# Swaps in a nanobody against ribonuclease P protein

The target is the ribonuclease P protein component from Actinomycetota.

Target sequence: MLTASNRLRSSAEFTATTRNGFRVAKTHLVAHFHLPSGASGPAKVGFTVSSAVGGSVVRHRVTRQLRAGCQGLVADLPAGSRLVVRALPAAAQASTSDLQDELRAVVCAVIAKSTAQ

Starting nanobody, numbered sequentially along its chain: EVQLLESGGGEVQPGGSLRLSCAASGFTVSSYAMSWYRQAPGKQREWVSVILLSGFTYYAESVKGRFTISRDNAKNTLYLQMSSLRAEDTAVYYCVRQPGLNPDDSTAGKIYWGQGTLVTVKP

Structure prediction before any mutation:
Amino acid sequence: MLTASNRLRSSAEFTATTRNGFRVAKTHLVAHFHLPSGASGPAKVGFTVSSAVGGSVVRHRVTRQLRAGCQGLVADLPAGSRLVVRALPAAAQASTSDLQDELRAVVCAVIAKSTAQ
Amino acid sequence: EVQLLESGGGEVQPGGSLRLSCAASGFTVSSYAMSWYRQAPGKQREWVSVILLSGFTYYAESVKGRFTISRDNAKNTLYLQMSSLRAEDTAVYYCVRQPGLNPDDSTAGKIYWGQGTLVTVKP
């Protein structure tokens, strides 16, 4: 479970990350990563699970799966960074291990992109 | 302070093997994600592999199945075991400490690069 210090809080933060971020697309999710200039503090992660994924029960399940999958990965993200993970409709049918594998791939892609600068 | 010193490069025939080492000082190697990068003559630096804090490893598609990243925490050293080497693997290989999350380390937000070690695979 992600702690409060690792959660994106506001719609402005979600929008800024999505607008300015590096995009990584997978089968069940799309991620946006942004490291704002001069940013510090813990990495922050936010999740978008819209009605396109399913009804309330499905959306809550998918959200819990994504939060749990990021718990062990947040320490690998650069300090000050922001990550927004959007579930695609296919996430409704994904196993927990499918989502975990894609989240790990996202973090590795983010690390690779951040270092290439 | 933070230093990364690569070794183990050299000349090798196609199909051969080499093990690169990266001795780390000024930090604990297991506290950061660590990567290998390479730069062939006239090309941009490219990512080769990463080992995450958890120990999970990932590889660029071009090296998957041939290269293995690992670390020895007792020796504070990162390794890249390379096998089935090809001419296109010829490059300077760099050890990289990725930026981390440690609030008690004032250097945590910085990327550190080693000086590089040359690997030449003869055509």

Every structure and outcome here is a computed prediction, not a measurement.

## Trial 1: L53Y

Q: Is L53Y expected to keep, gain or lose binding relative to the starting design, our first template?

A: It is likely to lose binding. The binder's Leu53, in CDR2, rests against target Asp76 and hydrogen-bonds to it through the backbone. With tyrosine, no reliable pose emerges, perhaps because the ring fits poorly.

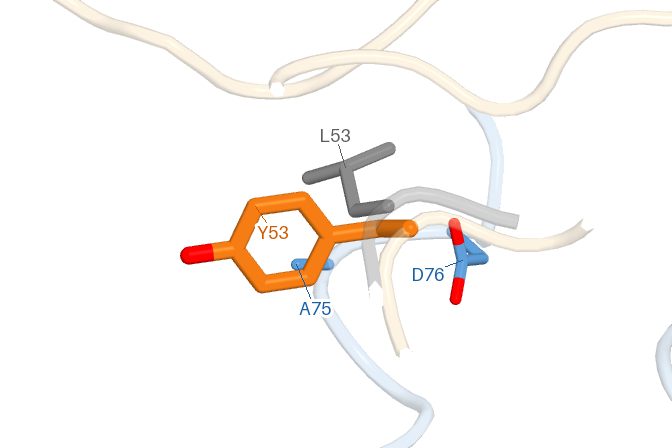
L53Y beside target Ala75 and Asp76, with the old side chain gray, the new one orange and target residues blue. Dashes in these pictures mark polar contacts in a single prediction; a bond that most other predictions lack is treated as absent in the text.

## Trial 2: F56D

Q: Evaluate F56D: better binder, worse binder, or equivalent?

A: A far worse binder, by prediction. Phe56 in CDR2 lies against target Arg104. Aspartate might seem a natural partner for arginine, but the pose becomes uncertain, suggesting that the ring's broad surface matters more than charge.

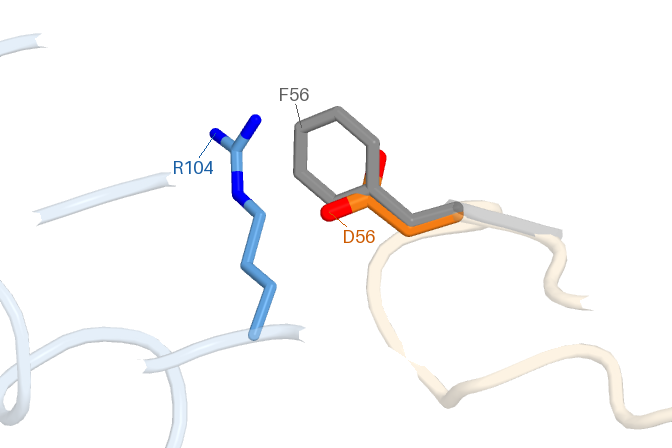
F56D laid onto the earlier design's pose, beside target Arg104.

## Trial 3: G100I

Q: Does G100I reduce the binder's hold on the target?

A: No, the predicted hold is about the same, and the template stays. Gly100 in CDR3 only grazes target Leu77 and Ala79, and isoleucine only grazes Ala75. Binder Leu101 adds a contact with target Gly41, to no evident benefit.

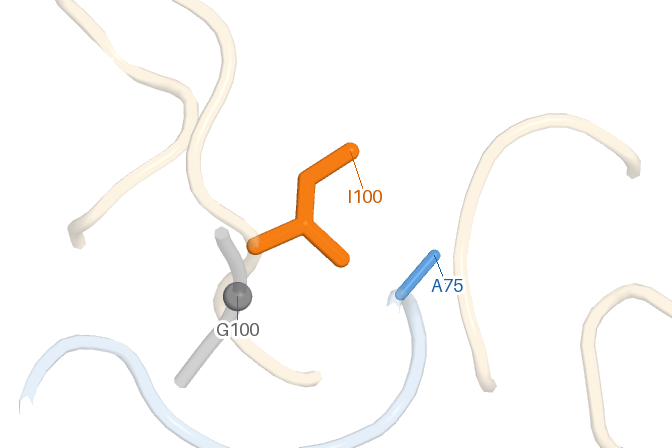
G100I beside target Ala75.

## Trial 4: L52F

Q: Relative to the template, would L52F be expected to raise or lower binding?

A: Lower it sharply, most likely. Leu52 in CDR2 sits against target Asp76 and Cys108. The phenylalanine variant cannot be placed reliably, possibly for lack of room.

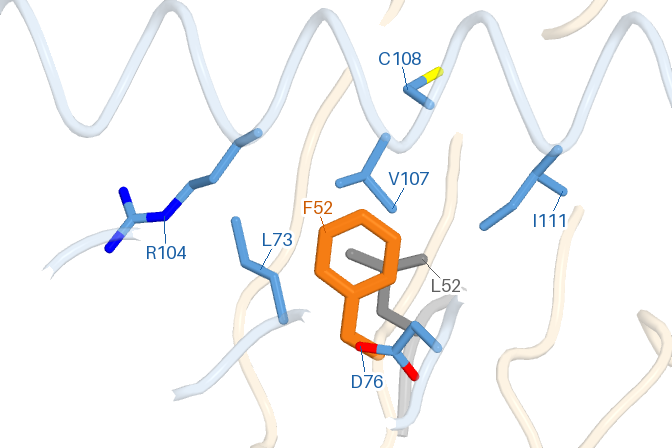
L52F among target residues including Asp76, Val107 and Cys108.

## Trial 5: A33F

Q: Tighter or looser binding after A33F?

A: Much looser, as modelled. Ala33 in CDR1 just brushes target Asp76 and Ile111. Phenylalanine leaves the pose unsettled, so light contact need not mean space for a ring.

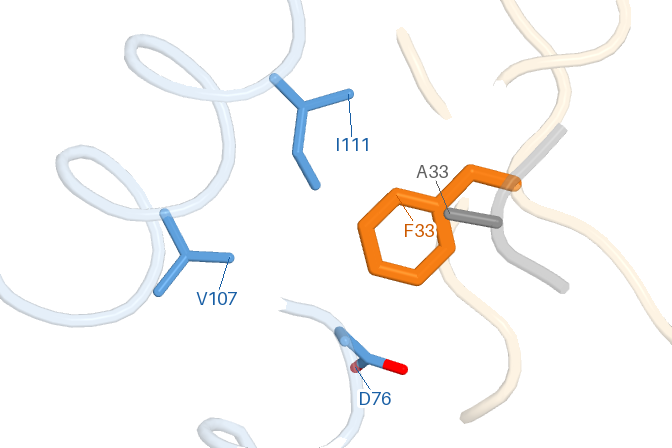
A33F beside target Asp76, Val107 and Ile111.

## Trial 6: P99R

Q: Can you tell whether P99R damages the interface?

A: It likely benefits binding, and this variant becomes the template. At this CDR3 position, proline and arginine both lean on target Pro78, so the contacts do not explain the gain.

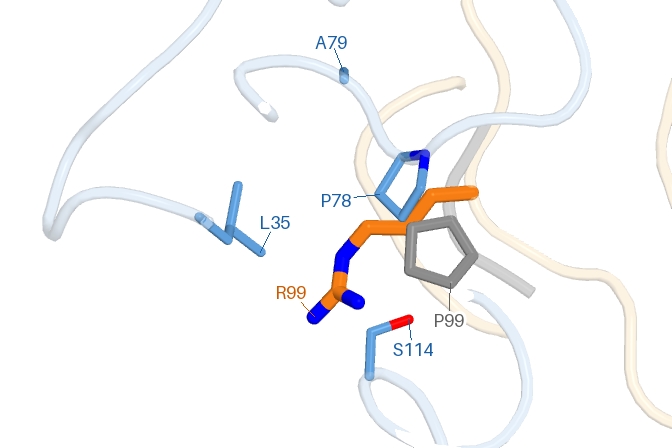
P99R with target Leu35, Pro78, Ala79 and Ser114.

## Trial 7: L52F

Q: With Arg99 in place, is L52F expected to keep, gain or lose binding?

A: It is likely to lose binding. Phenylalanine keeps target Asp76 and Cys108 and adds Leu73, Val107 and Ile111. However, binder Val50 loses Cys108, which binder Trp47 picks up, and binder Leu53 loses target Ala75. The ring seems to displace its neighbours.

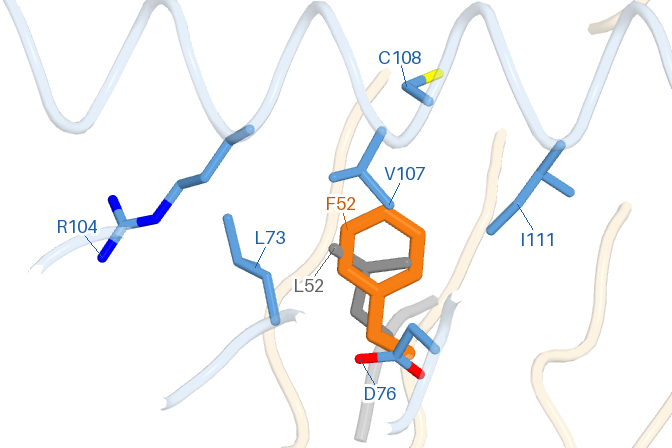
L52F among target residues including Leu73, Cys108 and Ile111.

## Trial 8: Y58W

Q: Does Y58W make a better, worse or equivalent binder?

A: Equivalent, by prediction, so the template stays. Tyr58 in CDR2 covers target Ala105 and Cys108, and the larger tryptophan reaches only that same pair.

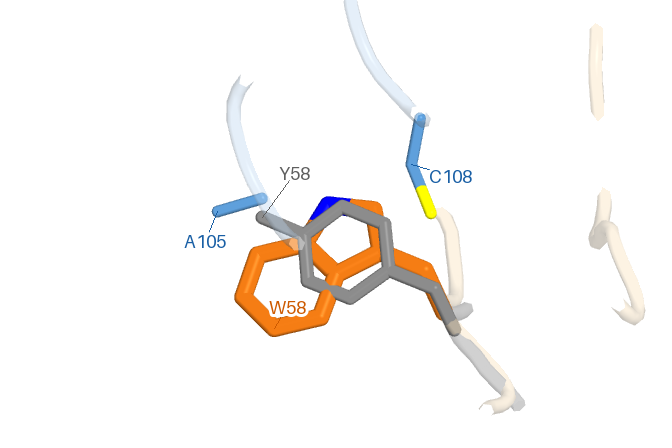
Y58W beside target Ala105 and Cys108.

## Trial 9: Y58M

Q: Does Y58M weaken the hold on the target?

A: No, the predicted hold becomes firmer, and Met58 joins the template. Like tyrosine, it touches target Ala105 and Cys108. A flexible chain may settle better on these small helix residues, though the contacts show no difference.

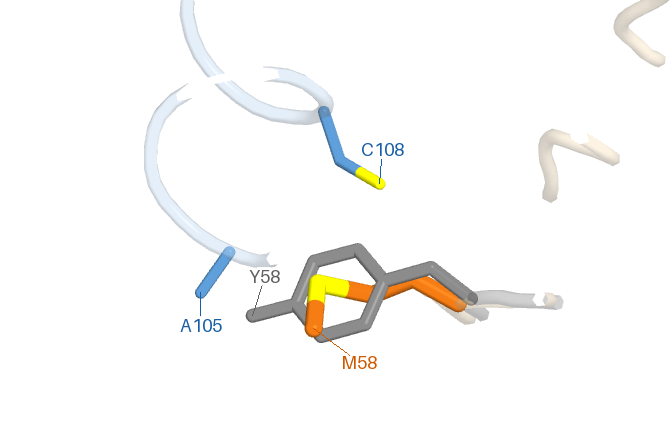
Y58M beside target Ala105 and Cys108.

## Trial 10: S35Y

Q: Would you expect S35Y to raise or lower binding?

A: Lower it greatly, most likely. Ser35 in CDR1 makes no lasting target contact, yet tyrosine leaves no dependable pose. Its bulk may obstruct the target's approach.

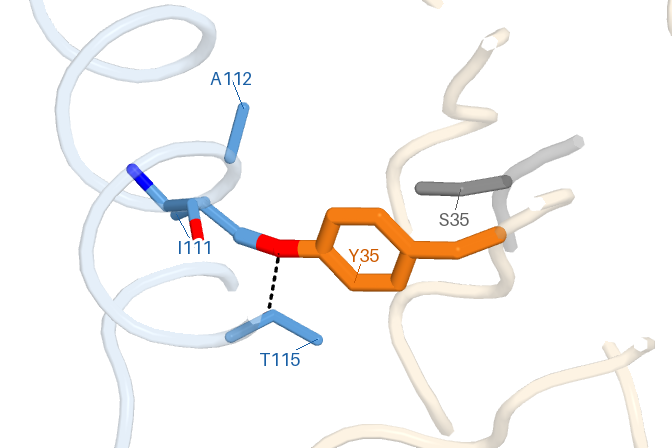
S35Y near target Ile111, Ala112 and Thr115.

## Trial 11: L52F

Q: With Met58 also present, is binding tighter or looser after L52F?

A: Looser, as computed. The ring adds target Leu73 and Ile111 to leucine's partners, Asp76, Val107 and Cys108. Binder Trp47 gains target Cys108 and binder Met58 gains target Arg104, but binder Val50 and Phe56 both lose Cys108. The new contacts apparently do not repay the disruption.

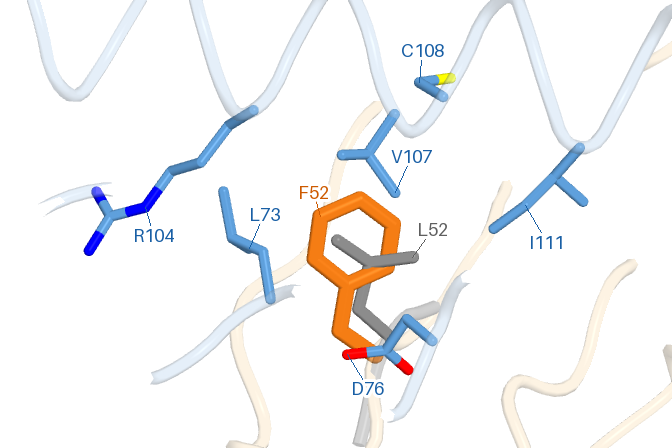
L52F with target Leu73, Asp76, Arg104, Val107, Cys108 and Ile111.

## Trial 12: M58D

Q: Would you say M58D damages the interface?

A: No, binding likely holds, though the template keeps methionine. Aspartate gives up target Ala105 but still meets Cys108, suggesting that this position need not be hydrophobic.

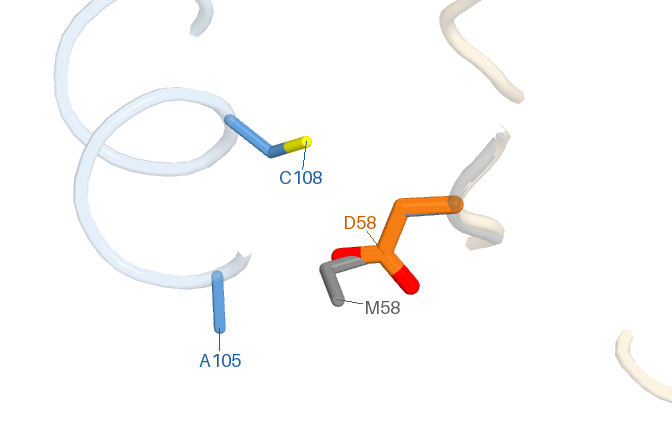
M58D beside target Ala105 and Cys108.

## Trial 13: M58P

Q: Should we expect M58P to keep, gain or lose binding?

A: It is likely to lose a great deal. Like aspartate, proline retains only target Cys108, but now binder Val50 and Phe56 come away from that cysteine. Proline constrains the backbone and lacks an amide hydrogen, so it may distort CDR2.

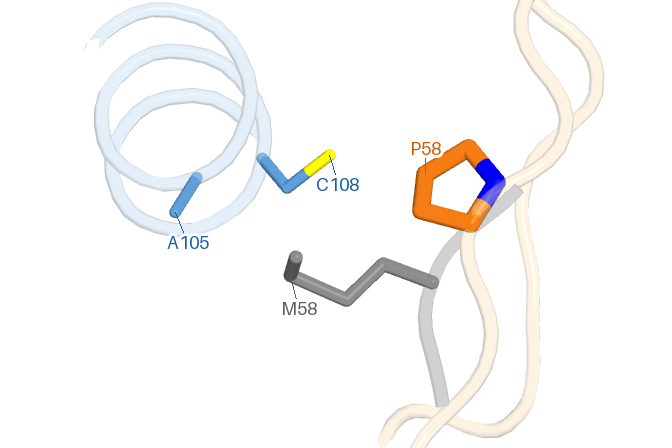
M58P beside target Ala105 and Cys108.

## Trial 14: L53F

Q: Relative to the template, should L53F raise or lower binding?

A: Lower it, most likely. Phenylalanine preserves the contact with target Ala75 and the backbone hydrogen bond to Asp76, but no longer nestles against that aspartate. A new backbone hydrogen bond between binder Gly100 and target Ala79 apparently cannot compensate.

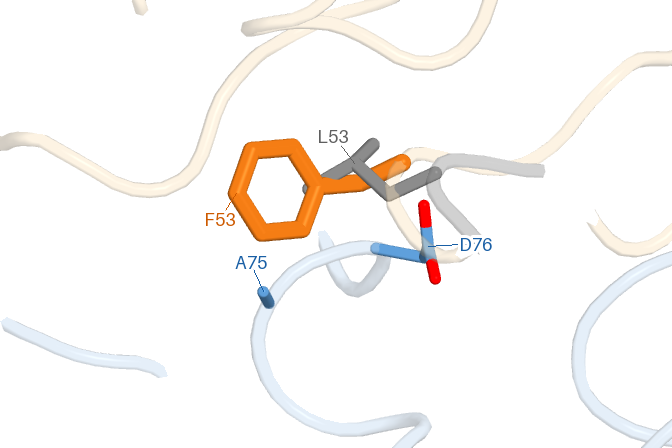
L53F beside target Ala75 and Asp76.

## Trial 15: L101S

Q: Tighter or looser binding after L101S?

A: Much tighter, by prediction, and Ser101 enters the template. Leu101 in CDR3 touches target Pro42, Ala75 and Ala79. Serine keeps only Ala75 but hydrogen-bonds to its backbone. Nearby, binder Arg99 reaches target Leu35, binder Pro103 meets target Gly41, and binder Gly100 bonds backbone to backbone with target Ala79. The small polar side chain probably lets the whole loop sit closer.

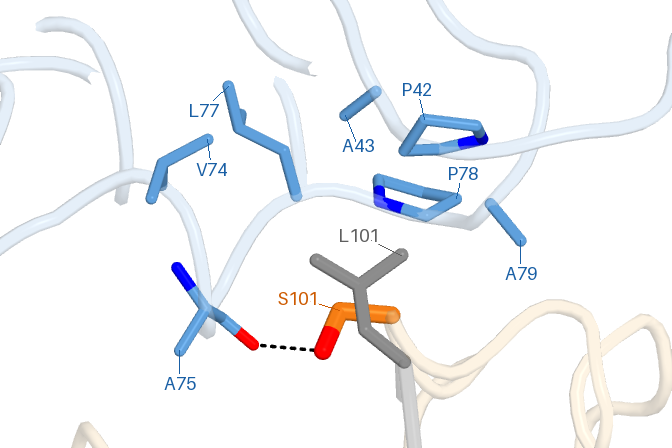
L101S among target residues including Pro42, Ala75 and Ala79.

## Trial 16: V96S

Q: Evaluate V96S: better, worse or equivalent?

A: A far worse binder, as modelled. Val96, at the base of CDR3, scarcely reaches target Thr115, and serine has no stable target contact. Farther along, binder Ser101 shifts its packing from target Ala75 to Ala79, and binder Pro103 leaves target Gly41 and Pro42. Valine may therefore brace the loop.

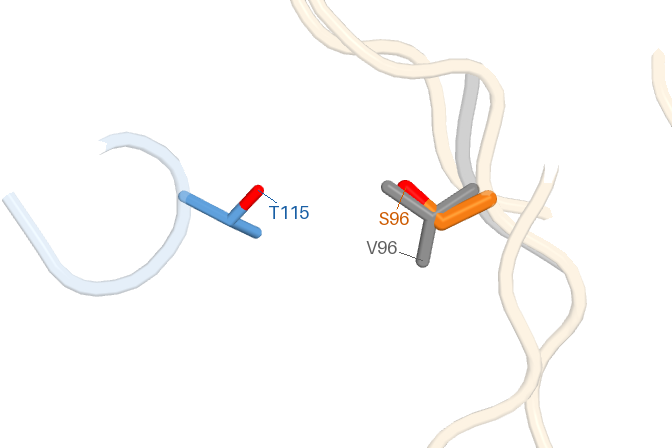
V96S near target Thr115.

## Trial 17: A33K

Q: Does A33K reduce the hold on the target?

A: Yes, the predicted hold is greatly reduced. Where alanine skims target Asp76 and Ile111, lysine presses on both and hydrogen-bonds to the Asp76 backbone. As with phenylalanine here, crowding may be the cost, though the contacts alone do not explain the loss.

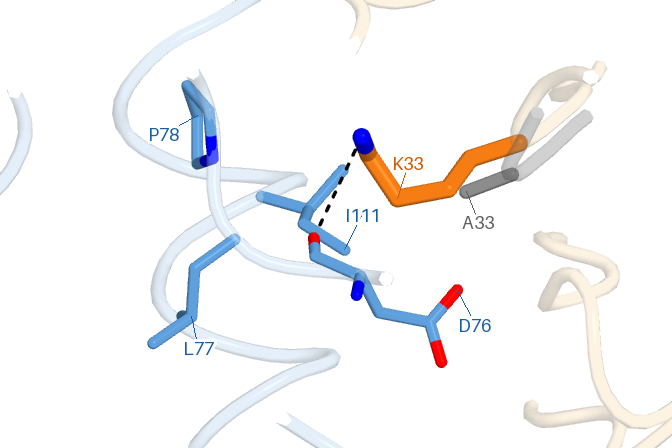
A33K with target Asp76, Leu77, Pro78 and Ile111.

## What this target wants from a binder

The best design carries P99R, Y58M and L101S. It is predicted to bind far better than the start, with a confidently modelled interface.

Final sequence: EVQLLESGGGEVQPGGSLRLSCAASGFTVSSYAMSWYRQAPGKQREWVSVILLSGFTMYAESVKGRFTISRDNAKNTLYLQMSSLRAEDTAVYYCVRQRGSNPDDSTAGKIYWGQGTLVTVKP

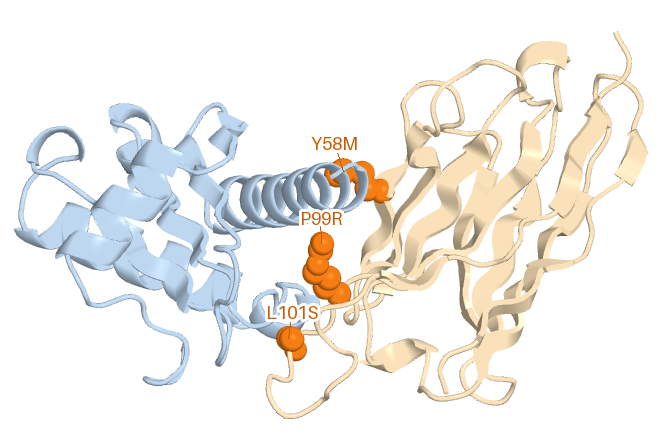
The final complex, with the target pale blue, the binder pale orange and the side chains changed by Y58M, P99R and L101S as orange spheres.

In CDR2, the predictions favor Val50, Leu52, Phe56 and Met58 gathered around target Cys108, with Phe56 also against target Arg104 and Leu53 against target Ala75 and Asp76. Positions 52 and 53 prefer leucine to the aromatics tried, and 56 prefers its ring to aspartate. Position 58 does about equally well with methionine or aspartate, but poorly with proline.

In CDR3, they favor arginine at 99, touching target Leu35 and Pro78 and bonding to the Ser114 backbone, and a small hydrogen-bonding serine at 101, beside Gly100's backbone bond to target Ala79. The binder's Tyr37, Gln98, Ile111 and Trp113 surround target Thr115, although no swap tests them.

Finally, the predictions argue against bulk at binder positions 33 and 35 and against serine in place of Val96. Residues that hardly meet the target can still be very sensitive to change.